The target is a nucleotidyltransferase domain-containing protein from Schaedlerella arabinosiphila.

Target sequence: MDLPEPILAGLQAMGKEFDLNRIILFGSRARCTNGERSDMDLALYVKDTKQYYNILDYTEEMETLLMFDIVDLNGSAVSSDLLDEIRRDGVILYEKV

Starting minibinder sequence: SKEIREERIKIIFFLYSKSVRRAIFNILEELIGEIEGRKAMKSYNKLMNKIFLILAEELEKAQ

Here is the predicted structure of the unmutated complex.
């Protein structure tokens, strides 16, 4: 996994702030095939649309120019291919105790 | 009417999807460079997230 430490710390704080079950990194950064400026691909369980946009707002307040790509695992747009990718490559960044 | 407002809000969410935001970012990065494009997109996202929070709250009141 290739992830700057301040970003990891911010995501763990986000998990606590929103009482998330877990935050899963996937995609090129989880595979360690990313470029320096590659997107942050995160999968998590969001309870409603309001929480989704609060999470997006939280990521925009982080001190980074990296773009975050947030996948809601409760959403209807999650394909079986995406789930297979997350299962294969996923790295748990945060998990509620 | 309340029903017409709710339908308009749903259309707004559909039109300002993640794919639209990605398309805007790609054009900005091409036109003004990666760093300035990312800064501009960050400002845009902050504003849109606040707007969509208001719209999402309005839809919840309709429940």
């Amino acid at each position: 996994m290739d992830l700057p430490e301040p970003i990891l710390a911010g995501l763990q704080a986000m998990g606590k702030e929103f009482d998330l079950n877990r935050i899963i990194l996937f995609g090129s950064r989880a595979r360690c095939t990313n470029g320096e400026r590659s997107d942050m691909d995160l999968a998590l369980y969001v309870k409603d649309t309001k929480q989704y946009y609060n999470i997006l707002d939280y990521t925009e307040e982080m001190e980074t120019l990296l773009m975050f790509d947030i996948v809601d695992l409760n959403g209807s747009a999650v394909s079986s291919d995406l789930l297979d990718e997350i299962r294969r490559d996923g790295v748990i960044l945060y998990e509620k105790v | 009417s309340k029903e017409i407002r709710e339908e308009r809000i749903k259309i707004i969410f559909f039109l300002y999807s993640k794919s639209v935001r990605r398309a805007i970012f790609n054009i900005l990065e091409e036109l003004i460079g990666e760093i300035e494009g990312r800064k501009a997109m960050k400002s845009y996202n902050k504003l849109m997230n606040k707007i969509f929070l208001i719209l999402a709250e309005e839809l919840e009141k309709a429940q």

All structures and changes in binding described here are computational predictions, with no experimental measurement behind them.

The first mutant puts R38E, K46R and L53Y into the starting binder and is a far poorer predicted binder. Originally, R38 hydrogen-bonds to the backbone of target R37 and L65, K46 forms a salt bridge with target E61, and L53 rests against target K50, Y53 and N54. The mutant cannot be placed reliably on the target, so its contacts are unknown and no one mutation can be blamed. The starting sequence remains the working design.

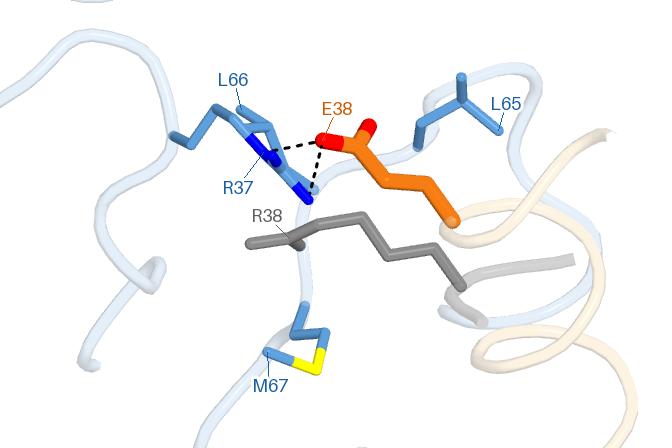
R38E beside target R37, L65, L66 and M67, with the old side chain in gray, the new one in orange and target residues in blue. Throughout, dashed lines are the polar contacts of just the one model drawn; only those that persist from model to model count as bonds in the text.

R38L with L53D is predicted to weaken binding severely. Again there is no trustworthy bound structure. Leucine cannot make the side-chain hydrogen bonds of binder R38, and aspartate puts a short, charged group where binder L53 lay against target Y53, so either mutation could be costly.

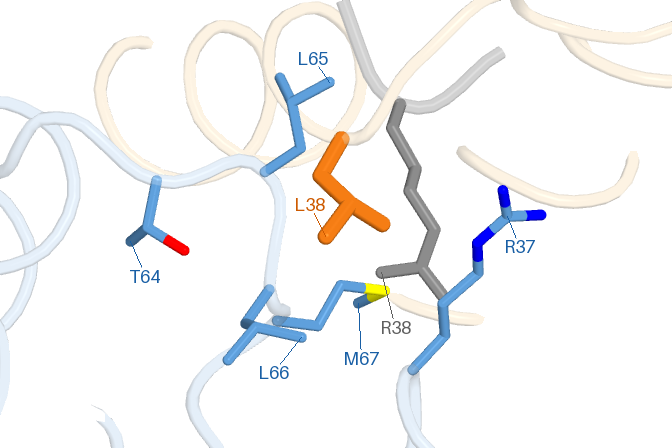
R38L, with the mutant overlaid on the working design's pose, near target R37 and T64 to M67.

Combining R21I, R38E and K42H gives a poorer predicted binder, with an uncertain position on the target. Binder R21 only grazes the target beforehand, whereas K42 pairs with target E60 and hydrogen-bonds to the backbone of target E60 and T64. Removing positive charges opposite an acidic surface is a plausible cause.

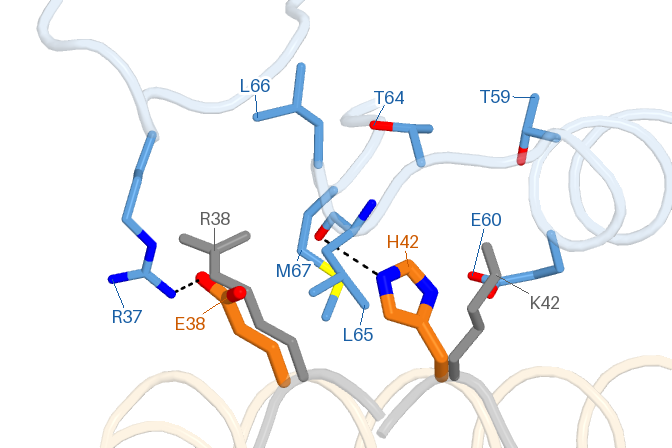
K42H and R38E among target residues including R37, E60, T64 and L65.

F25Y with F52L leaves predicted binding about the same. Binder Y25 reaches target M67, where F25 had no stable contact, and L52 lies against target Y53 as F52 did. Elsewhere, binder A56 loses target T49, while binder E60 no longer sits near the like-charged target D48. These gains and losses may cancel, and neither mutation is kept.

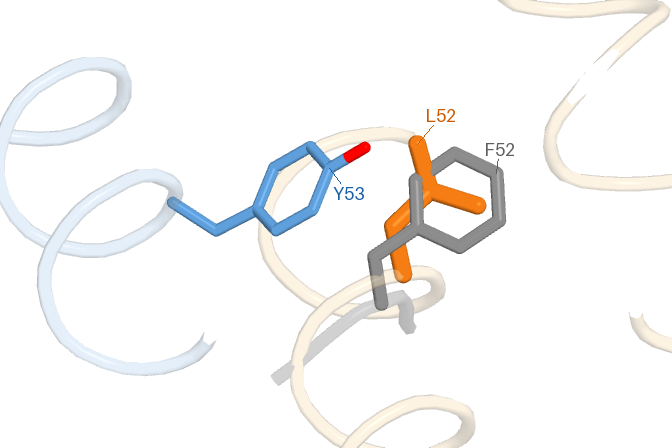
F52L next to target Y53.

F52I alone is predicted to strengthen binding. Both side chains touch target Y53, so the benefit may come from how the smaller residue lets the surrounding interface settle. Binder Y16 now meets target Y53, K39 meets target L65, and E57 forms a salt bridge with target K50. The repulsive approach of binder E60 to target D48 disappears, as do the binder K50 bridge to target D57 and the binder A56 contact with target T49. This mutant becomes the working design.

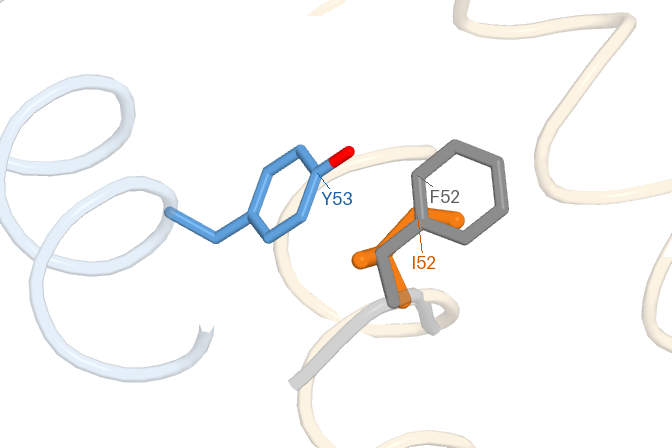
F52I next to target Y53.

The mutant carrying I12V, K39I and I52G is a poorer predicted binder and is set aside. Binder position 12 has no stable contact either way, and I39 touches target L65 just as K39 did. G52 gives up most of the contact with target Y53, and binder E57 loses its bridge to target K50. Those losses may outweigh the gains, which include a bridge from binder K46 to target E61.

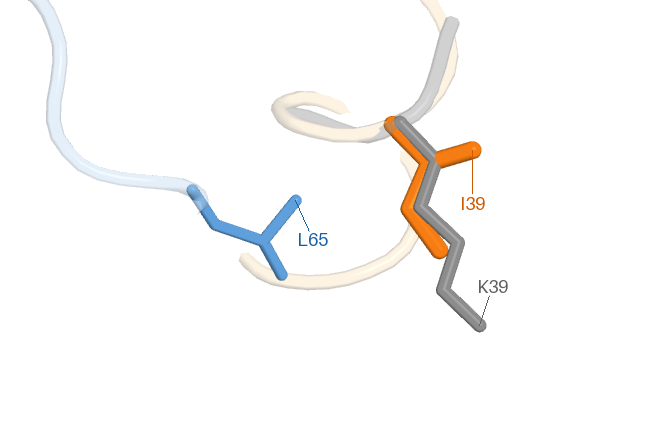
K39I beside target L65.

I9L, F25L and I52G together make a better predicted binder. In the first helix, L9 reaches target T49, which I9 did not, and in the second, L25 keeps the contact that F25 by now makes with target M67. G52 again hardly reaches target Y53. Binder K18 gains a bridge to target D41, F13 meets target Y52 and R21 meets target M67, though some contacts go, including the binder R38 hydrogen bond to target R37. Since I52G appears in both a poorer and a better mutant, its companions probably matter. All three mutations enter the working design.

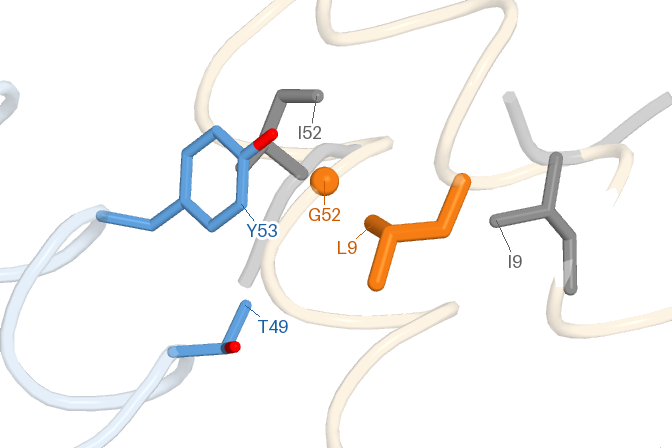
I9L and I52G near target T49 and Y53, with the previous binder overlaid on the new pose.

Y16L, R38W and K42R are predicted to weaken binding. Binder Y16 rested on target L56, while L16 only brushes target Y53. W38 stays against target L65 but hydrogen-bonds to the backbone of target T64 instead. R42 loses the bond that K42 made to that backbone and shifts its salt bridge from target E60 to E61. The recently gained contacts with target T49, Y52 and D41 also go, suggesting a disturbance across the interface.

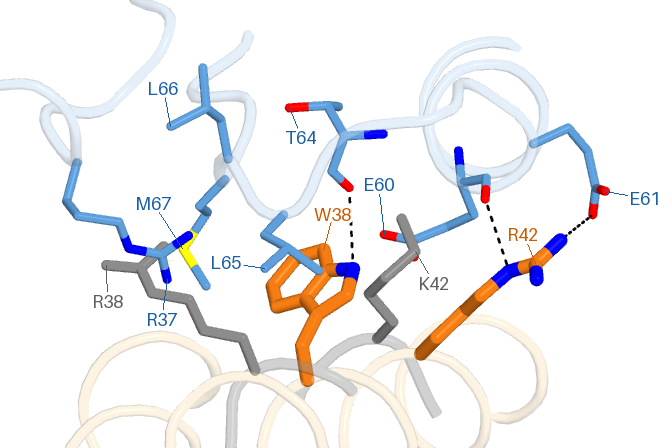
R38W and K42R with target residues including E60, E61, T64 and L65.

With R5I and I12V, the design is a better predicted binder, and both mutations are carried forward. Neither residue at binder position 5 holds a lasting target contact, and V12 touches target Y53 as I12 now does. Binder K18 trades a bridge to target D69 for one to target D39, R21 loses its bridge to target D69, and F13 leaves target Y53. These contacts do not readily explain the improvement.

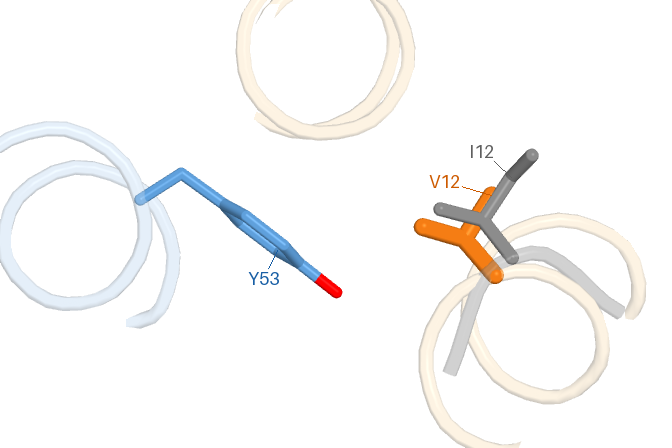
I12V beside target Y53.

K18R makes no appreciable difference to predicted binding. Binder K18 already bridges target D39 and D41, and arginine extends the pairing to target D69. Either positive side chain seems adequate for this acidic cluster, and the working design keeps lysine.

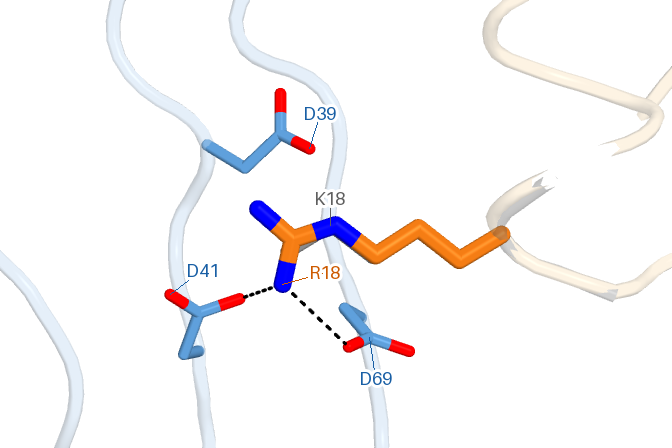
K18R facing target D39, D41 and D69.

R38Y on its own is predicted to weaken binding. Tyrosine still lies against target L65, but its hydrogen bond goes to the backbone of target R37 rather than L65. Covering the leucine is apparently not enough. Arginine's flexible reach and positive tip probably suit the backbone carbonyls of this loop better than a neutral ring does.

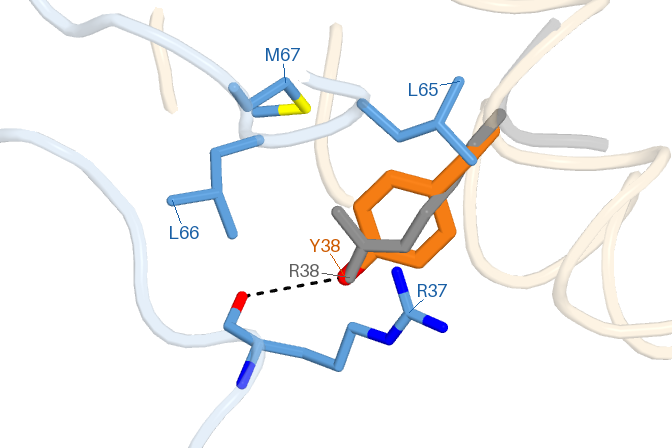
R38Y beside target R37, L65, L66 and M67.

Pairing K18R with A23P yields neither a better nor a poorer predicted binder. R18 again bridges target D39, D41 and D69, and binder Y16 adds a hydrogen bond to target E60. Binder position 23 makes no lasting contact as alanine or proline. The pair seems tolerated but is not adopted.

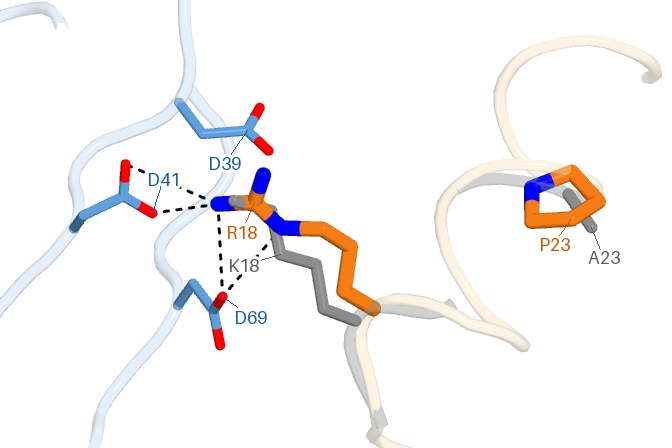
K18R and A23P with target D39, D41 and D69.

E34Y, R38W and K46H produce a poorer predicted binder. Y34 touches target R37 and L65 but lacks the salt bridge of E34 to target R37. W38 keeps the backbone bond to target L65 and spreads over target L66 and M67. H46 loses the bridge to target E61 and only skims the surface. The added aromatic contact apparently fails to repay the lost charges, even with a new bridge from binder E29 to target R37.

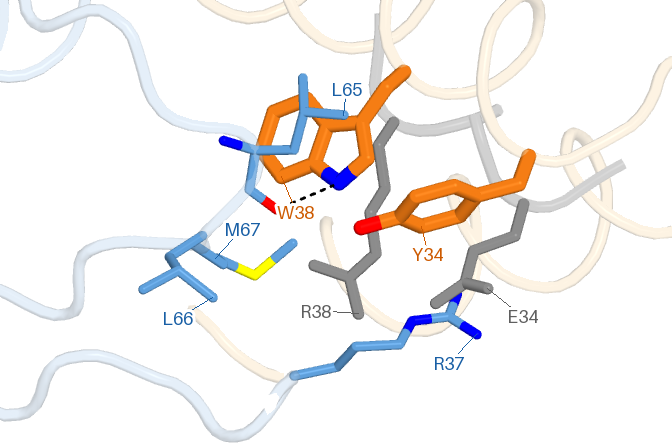
R38W and E34Y near target R37, L65, L66 and M67.

L9I with R21P is predicted to weaken binding greatly. Returning to I9 removes the contact with target T49. Binder R21 lay along target M67 and hydrogen-bonded to the backbone of target F68, whereas P21 makes only a glancing contact with that methionine. Proline may also distort the second helix, which would fit the loss of the nearby binder K18 bridge to target D39.

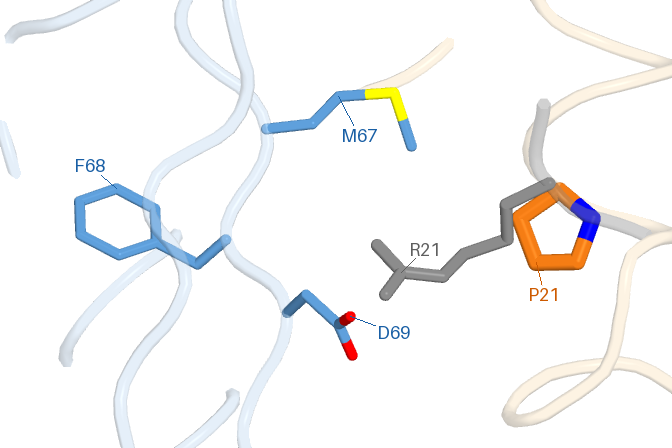
R21P beside target M67, F68 and D69.

The combination of E34P, G52F and L53D is a much poorer predicted binder. No dependable bound arrangement emerges, so any explanation is tentative. Proline removes the charge that paired binder E34 with target R37 and may strain the third helix. F52 restores bulk near target Y53, and aspartate replaces a leucine that covered target Y53 and N54.

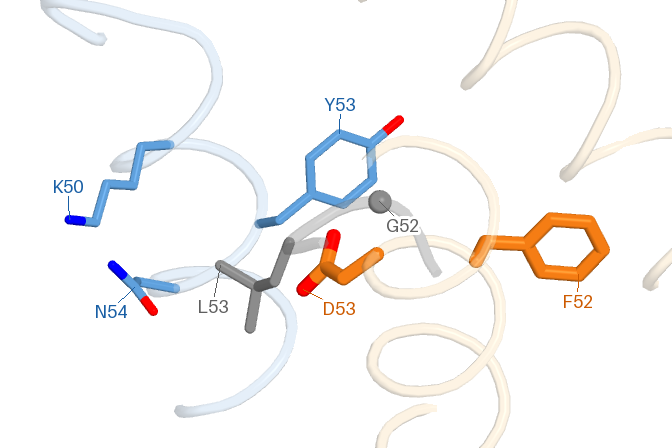
L53D and G52F near target K50, Y53 and N54, with the mutant overlaid on the working design's pose.

Predicted binding is essentially unchanged by K46R. Arginine preserves lysine's contact with target E60 and its bridge to target E61, adding a hydrogen bond to the target E60 backbone. The shared positive charge seems to be what counts, and K46 stays in the working design.

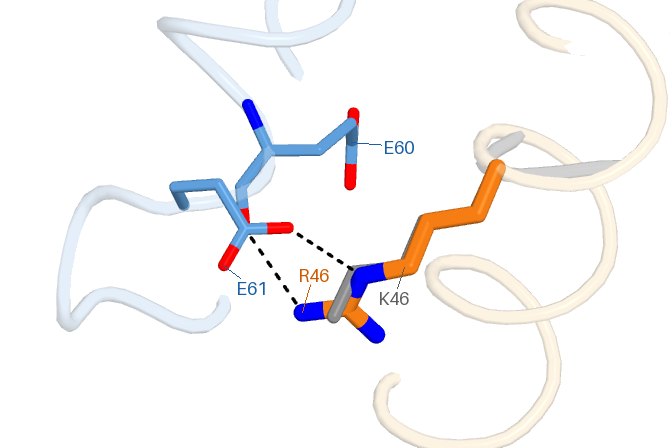
K46R facing target E60 and E61.

I35W, K42I and M48Y are predicted to weaken binding sharply. W35 makes fuller contact with target L65 than I35 did, and binder position 48 remains marginal to target Y53. I42 loses both the bridge to target E60 and the hydrogen bonds to the target E60 and T64 backbone, making it the likeliest cause, though it is not tested alone. Binder R38 also comes close to the like-charged target R37, and binder E60 loses a bridge to target K50.

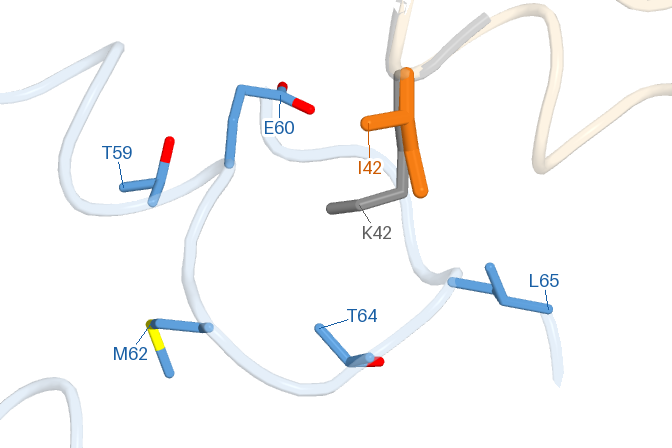
K42I among target T59, E60, M62, T64 and L65.

R22F with R38L gives a poorer predicted binder. F22 lies against target D39 and M67 but cannot form the salt bridge that R22 made with that aspartate. L38 retains contact with target L65 without the backbone hydrogen bond. Nonpolar contact seems an inadequate substitute at one or both sites, despite a regained bridge from binder R21 to target D69.

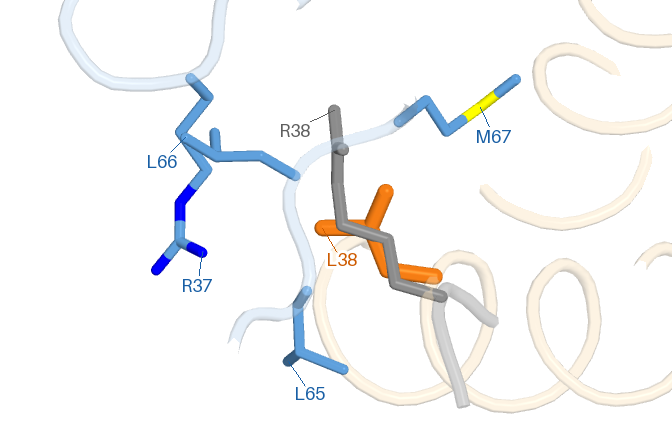
R38L beside target R37, L65, L66 and M67.

The best design of the series is the working design carrying R5I, I9L, I12V, F25L and F52G relative to the start. It is a far better predicted binder than the starting sequence, and its interface is modelled with confidence.

Final sequence: SKEIIEERLKIVFFLYSKSVRRAILNILEELIGEIEGRKAMKSYNKLMNKIGLILAEELEKAQ

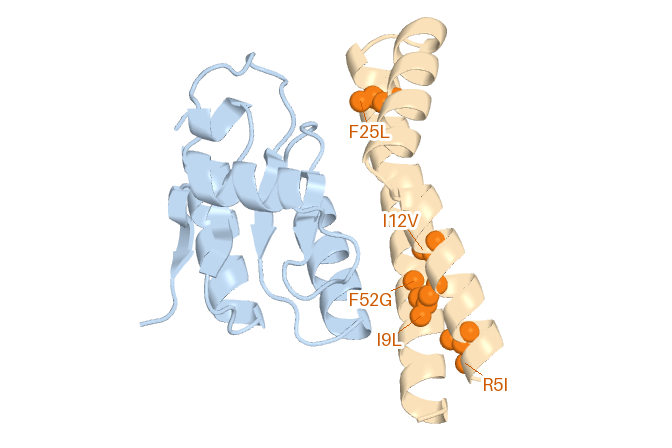
The whole final complex, with the target in pale blue, the binder in pale orange and side chains that differ from the start as orange spheres.

Against this target, the predictions favor long, positive side chains opposite two acidic patches. On the binder's second helix, K18 and R22 serve the patch at target D39 and D41. On the third, K42 and K46 pair with target E60 and E61, supported by binder N45. Lysine and arginine do about equally well at binder positions 18 and 46. Binder R21, R38, K42 and N49 also hydrogen-bond to the target backbone, and every mutant that replaces R38 is a poorer predicted binder, although only R38Y isolates that position. Binder E34 and E60 supply negative partners for target R37 and K50, respectively.

Along the target helix from T49 to L56, the predictions favor mostly modest nonpolar side chains: binder L9, V12, L53 and A56, with Y16 against target L56. Binder position 52 needs no aromatic ring, since isoleucine improves on phenylalanine and glycine is acceptable in the right company. Judging largely from combined mutations, the changes to avoid are aspartate at binder position 53, proline at contact positions 21 and 34, and aromatic or nonpolar replacements that sacrifice a salt bridge or a hydrogen bond to the target backbone.